# Fitting a helical minibinder to an archaeal DNA-binding protein

A surface that mixes hydrophobic and charged side chains poses a chemical problem: a binder must cover the nonpolar groups without stranding charges away from water. The target here, a DNA-binding protein from Candidatus Aenigmatarchaeota archaeon, presents such a surface to a 69-residue minibinder. Every structure and binding effect described is a computational prediction, not a measurement.

Target sequence: MMKILLDTNFLIDLFRFKVDTTELVLHQLYTISPVVEELKALSSRKGKGSRYAKLALKLVEKINVIPCEGDADACLLKLAKDFAVATNDRELRKKLKEKNAKIIYLRAKKKVVL

Starting binder: QIAELYKIYKMFPQKKKKQMREVEKKLEEIKKKGKGEEEDELEEEIDEEYLRIIIDFVEFNKLLQKLEQ

This is the structural model for those sequences.
Amino acid sequence: MMKILLDTNFLIDLFRFKVDTTELVLHQLYTISPVVEELKALSSRKGKGSRYAKLALKLVEKINVIPCEGDADACLLKLAKDFAVATNDRELRKKLKEKNAKIIYLRAKKKVVL
Amino acid sequence: QIAELYKIYKMFPQKKKKQMREVEKKLEEIKKKGKGEEEDELEEEIDEEYLRIIIDFVEFNKLLQKLEQ
Repeated sequence: MMKILLDTNFLIDLFRFKVDTTELVLHQLYTISPVVEELKALSSRKGKGSRYAKLALKLVEKINVIPCEGDADACLLKLAKDFAVATNDRELRKKLKEKNAKIIYLRAKKKVVL
Repeated sequence: QIAELYKIYKMFPQKKKKQMREVEKKLEEIKKKGKGEEEDELEEEIDEEYLRIIIDFVEFNKLLQKLEQ
């Protein structure tokens, strides 16, 4: 059982692609306060993107939110020694790889790779 | 009472996997039809169903963690 930090784009993509989360939800799911703020900002926009952000915010109400000062990427990188990080962002994945962090991502937009 | 908890423990993951397959089928049917305002309302309903499936899993795992104490 891992502790997994969910970033903004990963949370959005879960709902956009109706990702099969059966293996993901077996783990302890977390996010961070900057990700919640990014989702709030996205949820105030028009279109389907804002709808996915609203759905993600409802899921976040049911998981652990770690308070963190600073931007989302900096916070995720700081916590990566103690948490696996779920993200599809190429730049963040590169930085996480340099730190030998465990990365969880989506393959073919639908499959969680652990 | 323990028998009831064990029954729920075994059946819950199978039930949620079945529900997820039904969501996937509904999405494929919508993609084939690809029409109008009725599609948007149905898609919203499917999104809410998907959200409920995930939340139920998350809440179920929280309960299991408490029982292991």

The binder's second helix lies across target Phe15, Val25, Leu55 and Leu59, while its first passes target Lys18, Asp20 and Thr22. Each trial makes substitutions in the baseline, the best binder so far.

Trial 1. The substitutions p.Leu51Trp and p.Asn61Leu alter helix 2. Leu51 rests against target Phe15, Leu55, Lys58 and Leu59, while Asn61 grazes target Val25 and Leu26. For this variant, the predicted strength of binding shrinks. Trp51 loses target Leu59 and Leu61 remains peripheral, so the indole may fit less well than leucine.

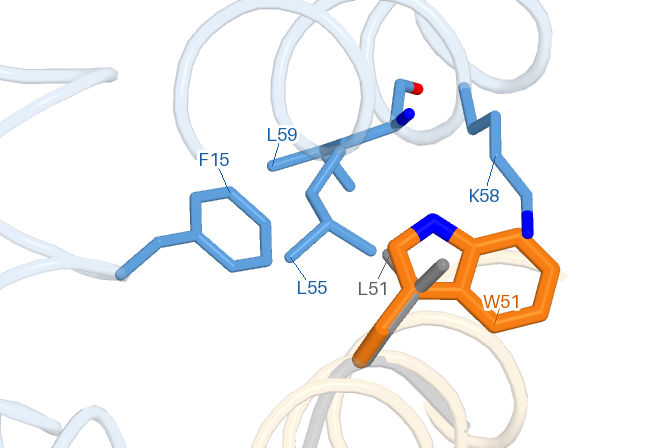
Binder p.Leu51Trp near target Phe15 and Leu59, with the old side chain gray, the new one orange and target residues blue. Here and below, any dashes link polar atoms that lie close in one sampled model; only those that persist from model to model count as bonds in the text.

Trial 2. Here p.Met20Ile accompanies p.Phe57Leu. Met20, in helix 1, brushes target Lys18 and Val19; Phe57, in helix 2, covers target Thr22 and Val25. Of the baseline and the variant, the better predicted binder is the variant, which is carried forward. Leu57 keeps both partners, and binder Lys17 gains a salt bridge to target Asp20. Perhaps the helices now settle closer to the target.

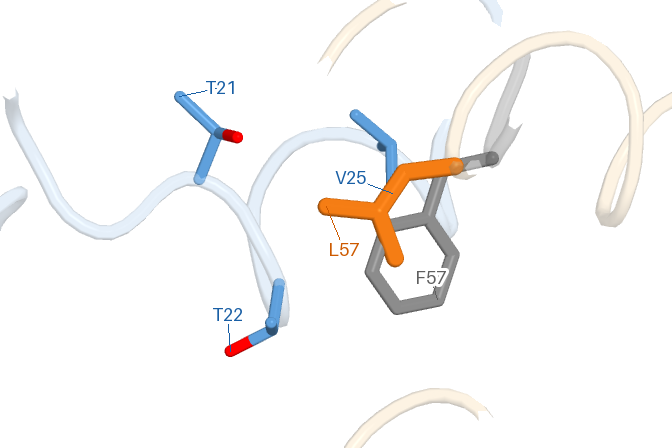
Binder p.Phe57Leu near target Thr22 and Val25.

Trial 3. With p.Lys17Glu and p.Leu57Asn, the binder exchanges the lysine paired with target Asp20 and the leucine on target Thr22 and Val25. It is predicted to stick far worse than the baseline. Glu17 faces a like charge, and both positions lose target Thr22. Repulsion and reduced nonpolar contact probably contribute.

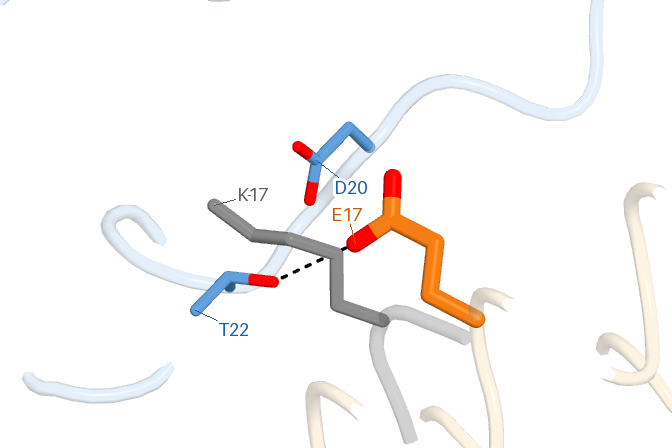
Binder p.Lys17Glu near target Asp20 and Thr22.

Trial 4. Helix 2 receives p.Glu43Gln, p.Glu48Trp and p.Gln65Val. Glu43 pairs with target Lys48 and Arg51, Glu48 pairs with target Lys58, and Gln65 touches target Met1. The computed effect is to reduce binding greatly. Val65 keeps its partner and Trp48 lies against target Leu55 and Lys58, but the salt bridges disappear. Removing two acids beside a basic surface is a plausible cause.

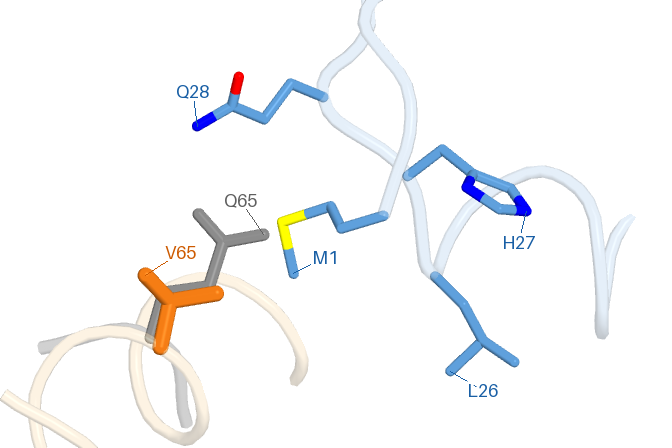
Binder p.Gln65Val near target Met1 and His27.

Trial 5. The substitutions are p.Lys17Arg, p.Ile54Trp and p.Glu59Ala. Lys17 meets target Asp20 and Thr22; in helix 2, Ile54 contacts target Phe15 and Leu59, and Glu59 skims target Lys62. Predicted binding strength shrinks sharply. Yet Arg17 adds a hydrogen bond to target Thr22, and Trp54 extends to target Leu14, Leu24 and Leu29, among others, although Ala59 has no lasting partner. The contacts do not readily explain the loss.

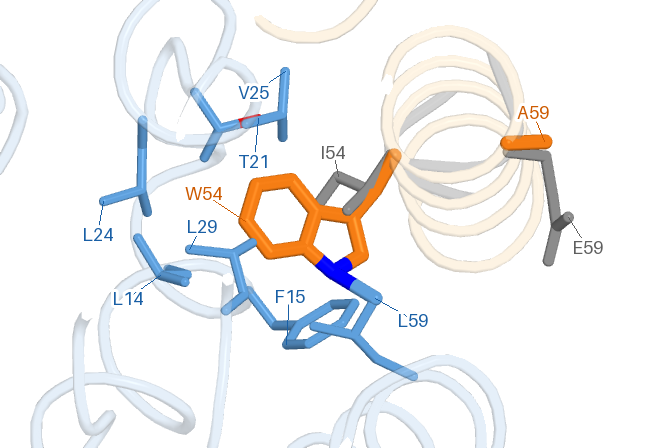
Binder p.Ile54Trp and p.Glu59Ala with target Phe15, Leu24 and Leu29.

Trial 6. In p.Glu48Arg and p.Leu57Arg, arginines replace the acid facing target Lys58 and the leucine on target Thr22 and Val25. Of the two designs, the better modelled binder is the baseline, by far. Arg57 hydrogen-bonds to target Thr22, but Arg48 makes no stable contact. Added positive charge probably suits this basic site poorly.

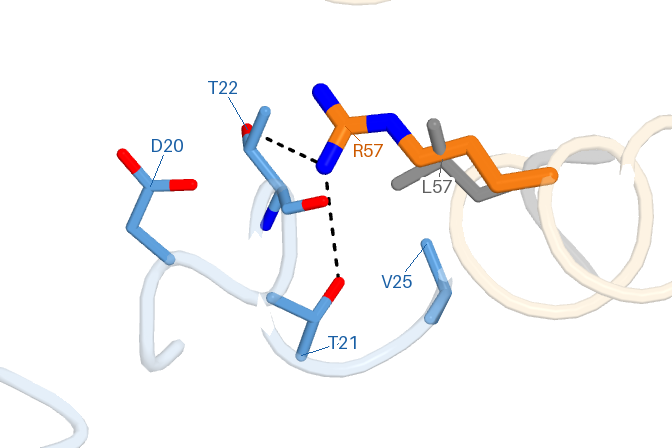
Binder p.Leu57Arg near target Thr22 and Val25.

Trial 7. This trial combines p.Pro13Leu, p.Leu27Glu and p.Ile54Phe. In helix 1, Pro13 scarcely reaches target Thr22 and Leu27 leans on target Lys18; Ile54 contacts target Phe15 and Leu59. The variant is predicted to stick better than the baseline and replaces it. Leu13 settles onto target Thr22, Glu27 forms a salt bridge with target Lys18, and Phe54 adds target Leu14, Thr21 and Val25. Fuller packing and charge pairing may both help, though their contributions cannot be separated.

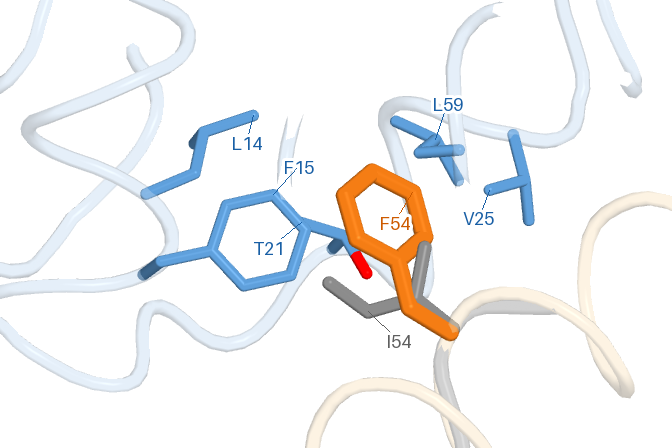
Binder p.Ile54Phe near target Leu14, Phe15 and Val25.

Trial 8. The substitutions p.Asp47Tyr and p.Glu48Asp change adjacent acids in helix 2. Asp47 bridges target Lys18 and Arg51, and Glu48 pairs with target Lys58. The predicted effect is to reduce binding severely. Tyr47 hydrogen-bonds to target Lys18 and reaches target Tyr52, but neither position retains a salt bridge. The ring apparently cannot make up for the lost pairing, and Asp48 seems too short to reach its lysine.

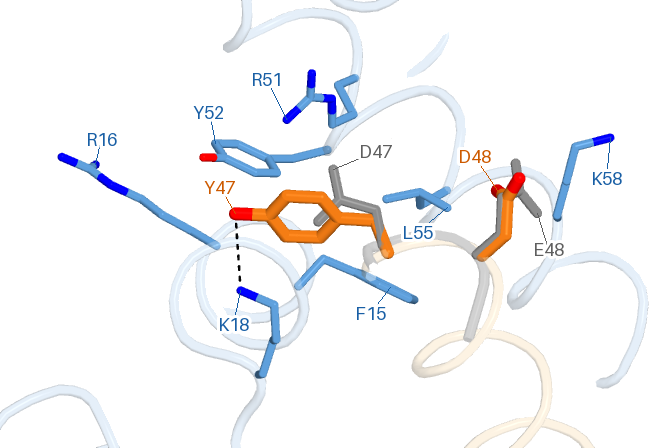
Binder p.Asp47Tyr and p.Glu48Asp with target Lys18, Arg51 and Lys58.

Trial 9. Helix 1 receives p.Glu24Leu and p.Glu27Arg. Glu24 grazes target Phe17 and Lys18, and Glu27 pairs with that lysine. Predicted binding strength persists, and the baseline stays. Leu24 rests on target Lys18, while Arg27 hydrogen-bonds to the backbone of target Arg16. These gains may offset the like charge now beside the lysine.

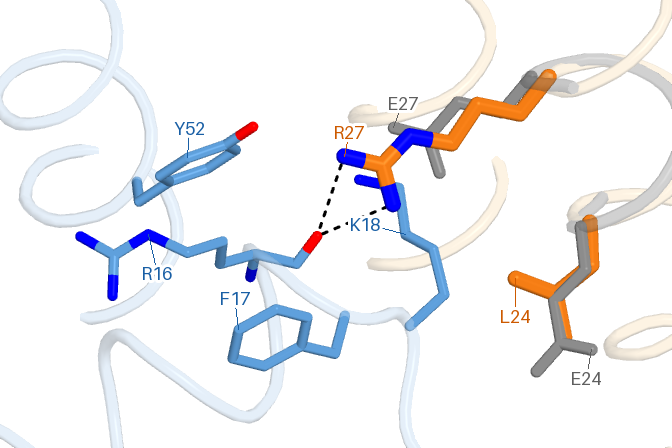
Binder p.Glu24Leu and p.Glu27Arg near target Arg16 and Lys18.

Trial 10. Here p.Glu24Trp, p.Phe54Trp and p.Ile55Met come together. Glu24 lies at the rim near target Lys18, Phe54 covers the patch around target Phe15, and Ile55 touches target Lys62. Of the two designs, the better predicted binder is the baseline. Trp24 hydrogen-bonds to the backbone of target Lys18, Trp54 trades target Val25 for Leu24 and Leu29, and Met55 gains target Leu59 as binder Leu51 loses it. The extra bulk may disturb the central packing.

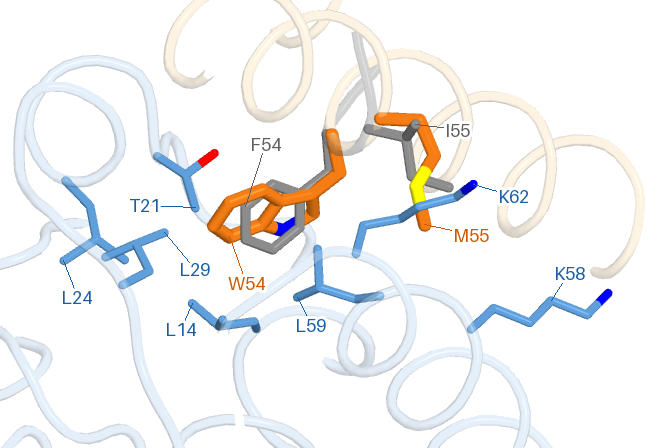
Binder p.Phe54Trp and p.Ile55Met near target Leu24, Leu29 and Leu59.

Trial 11. The pair p.Phe54Asn and p.Leu57Phe alters the ring on that same patch and the leucine on target Thr22 and Val25. This binder is expected to stick far worse than the baseline. Asn54 retains only target Thr21, with a hydrogen bond, while Phe57 loses target Thr22 and binder Lys17 loses its salt bridge. Uncovering the hydrophobic patch is probably costly, though Phe57 may share responsibility.

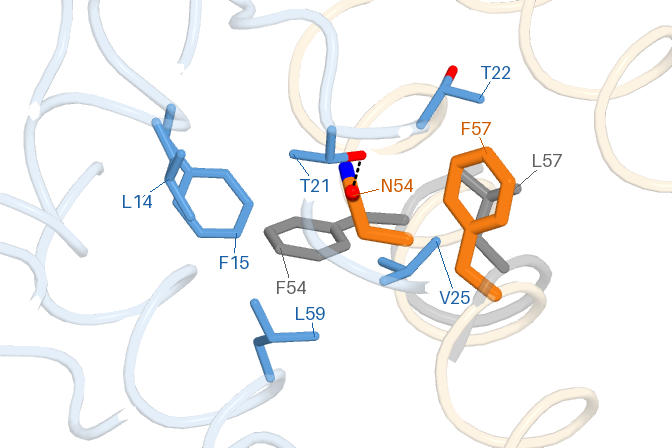
Binder p.Phe54Asn and p.Leu57Phe with target Phe15, Thr21 and Val25.

Trial 12. The substitutions are p.Leu13Arg and p.Asp47Trp. Leu13 sits on target Thr22, and Asp47 bridges target Lys18 and Arg51. The modelled effect is to reduce binding greatly. Arg13 pairs with target Glu23, and Trp47 spreads over target Phe15, Arg16 and Tyr52, but the aspartate's salt bridges vanish. Together with trial 8, this suggests that charge matters more than contact area at binder position 47.

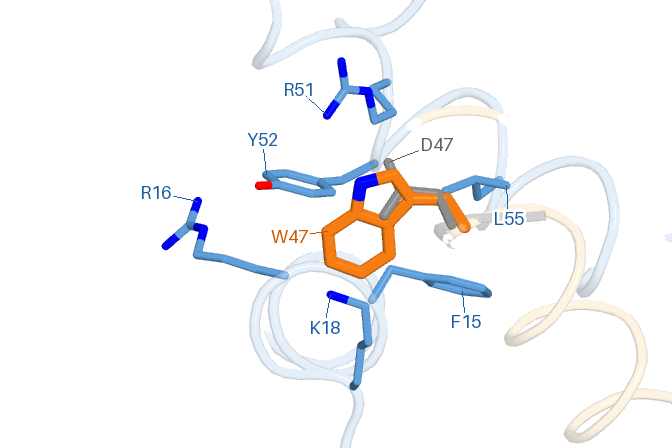
Binder p.Asp47Trp near target Lys18, Arg51 and Tyr52.

Trial 13. Helix 2 takes p.Glu43Arg and p.Val58Met. Glu43 pairs with target Lys48 and Arg51, while Val58 only skims target Val25, Leu29, Leu59, Lys62 and Ile63. Computed binding strength persists, leaving the baseline unchanged. Arg43 meets a like charge at target Arg51, whereas Met58 fits against the hydrophobic residues that valine skimmed. Better packing may balance poorer electrostatics.

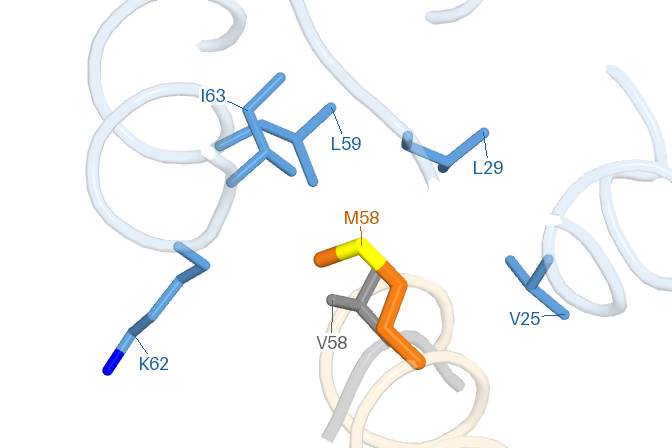
Binder p.Val58Met near target Val25, Leu29 and Ile63.

Trial 14. Here p.Leu57Phe joins p.Glu59Asp. Leu57 contacts target Thr22 and Val25, and Glu59 brushes target Lys62. Of the two designs, the baseline is much the better predicted binder. Phe57 keeps both partners and Asp59 pairs with the lysine, but binder Lys17 and Glu44 lose their salt bridges and Leu13 leaves target Thr22. Trials 2 and 11 also link Phe57 with an unpaired binder Lys17, so the ring may displace helix 1.

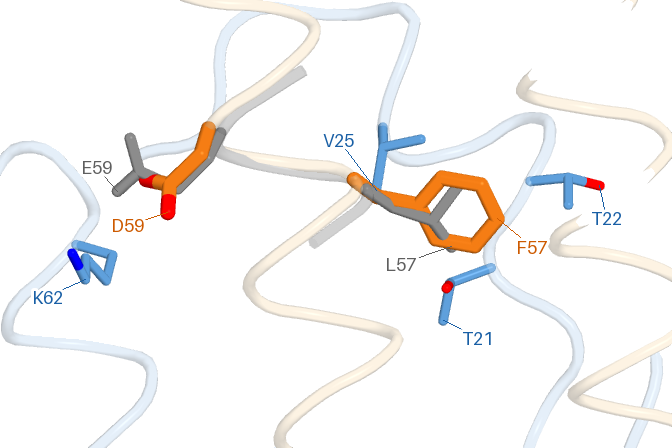
Binder p.Leu57Phe and p.Glu59Asp with target Thr22, Val25 and Lys62.

Trial 15. In p.Lys17Phe and p.Glu27Tyr, aromatic rings replace the partners of target Asp20 and Lys18, respectively. The variant is predicted to stick far worse than the baseline. Phe17 lies on target Asp20 and Thr22, Tyr27 has no lasting contact, and binder Tyr6 and Lys10 enter the interface. Helix 1 appears to shift once both charge pairs are gone.

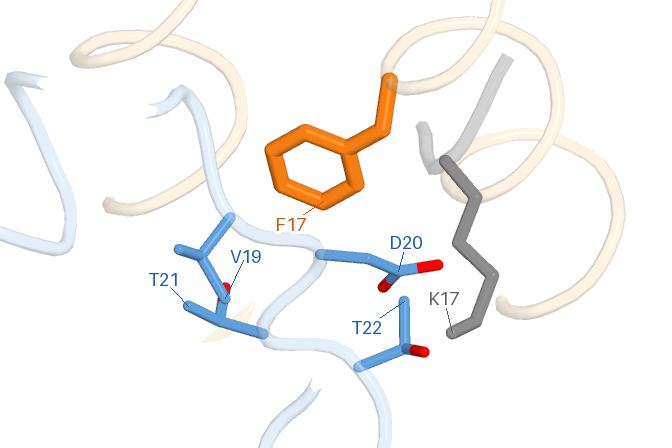
Binder p.Lys17Phe near target Asp20 and Thr22, with the old binder superimposed on the new pose.

Trial 16. Helix 1 receives p.Tyr9Arg and p.Glu24Ala. Tyr9 rests on target Leu26, and Glu24 grazes target Phe17 and Lys18. The predicted effect is to improve binding, and the variant becomes the baseline. Arg9 keeps target Leu26, Ala24 stays peripheral, and binder Val58 gains target Lys62 while Lys17 loses target Thr22. These modest changes leave the improvement unexplained.

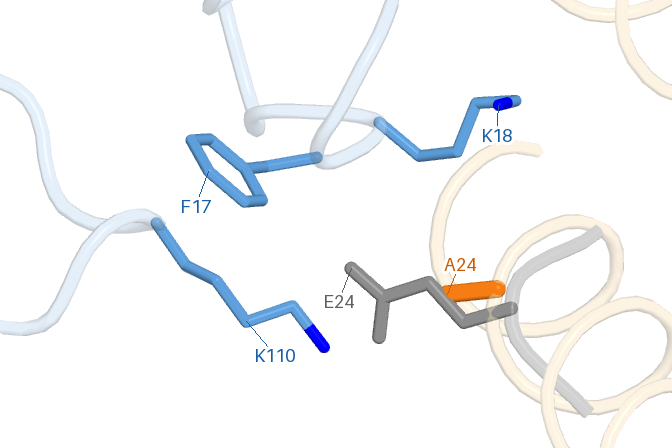
Binder p.Glu24Ala with target Phe17, Lys18 and Lys110.

Trial 17. The substitutions are p.Glu22Asp and p.Val58Ile. Glu22, in helix 1, has no regular partner, and Val58 touches target Lys62. Predicted binding strength persists, so the baseline stays. Asp22 remains free, and Ile58 moves onto target Leu29 and Leu59 while binder Phe54 loses target Phe15. Packing seems merely to be redistributed.

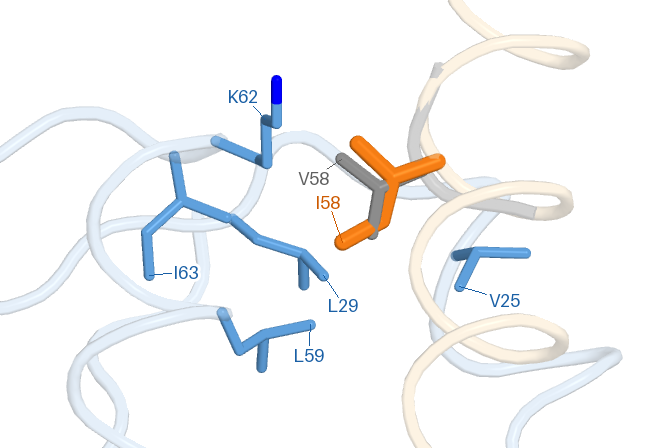
Binder p.Val58Ile near target Leu29, Leu59 and Lys62.

Trial 18. Here p.Lys10Ala accompanies p.Glu48Gln. Lys10, in helix 1, makes no sustained contact, while Glu48 pairs with target Lys58. Of the two designs, neither is the better predicted binder, and the baseline is kept. Ala10 stays free and Gln48 only brushes target Leu55, suggesting that this salt bridge is dispensable.

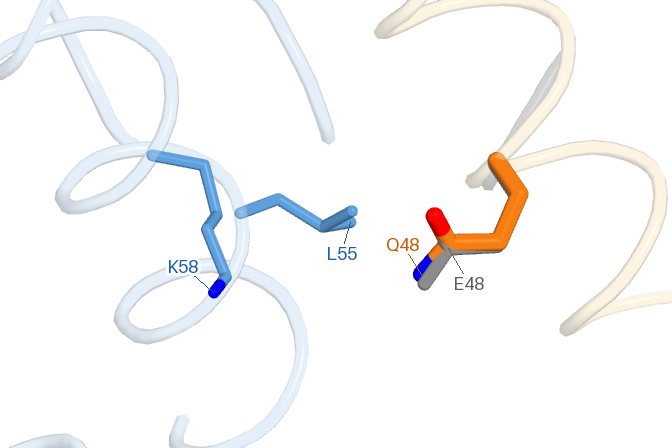
Binder p.Glu48Gln near target Leu55 and Lys58.

The best design comes from trial 16 and is predicted to bind far better than the start. It carries p.Tyr9Arg, p.Pro13Leu, p.Met20Ile, p.Glu24Ala, p.Leu27Glu, p.Ile54Phe and p.Phe57Leu.

Final binder: QIAELYKIRKMFLQKKKKQIREVAKKEEEIKKKGKGEEEDELEEEIDEEYLRIFIDLVEFNKLLQKLEQ

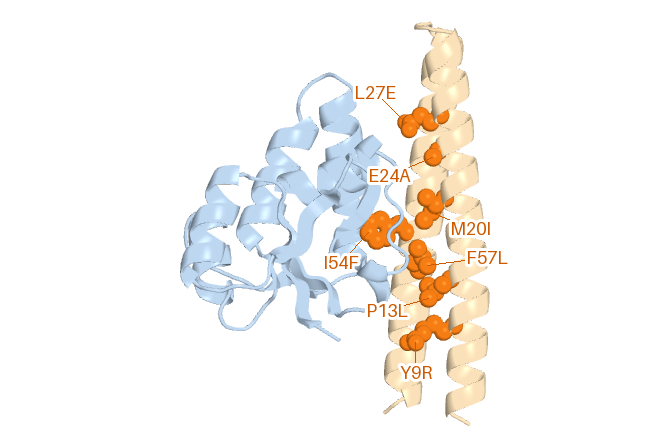
The final complex, with the target pale blue, the binder pale orange and side chains that differ from the start as orange spheres.

The predictions favor a hydrophobic core of well-matched size on helix 2: Leu51 and Phe54 over target Phe15 and Leu59, and Leu57 against target Thr22 and Val25. Binder Tyr50, never varied, adds packing and hydrogen bonds to the backbone of target Leu14 and Val19. Around this core they favor complementary charges, especially binder Asp47 between target Lys18 and Arg51, and binder Lys17 beside target Asp20. Binder positions 27, 43 and 48 suit acids but tolerate some alternatives, and position 58 accepts somewhat larger nonpolar side chains.

Because substitutions were made in groups, these preferences are inferences. The predictions disfavor designs with tryptophan at binder position 51 or 54, phenylalanine at 57, polar side chains at 54 or 57, an acid at 17, or aromatic rings in place of the charges at 17 and 47, even when such changes add contacts.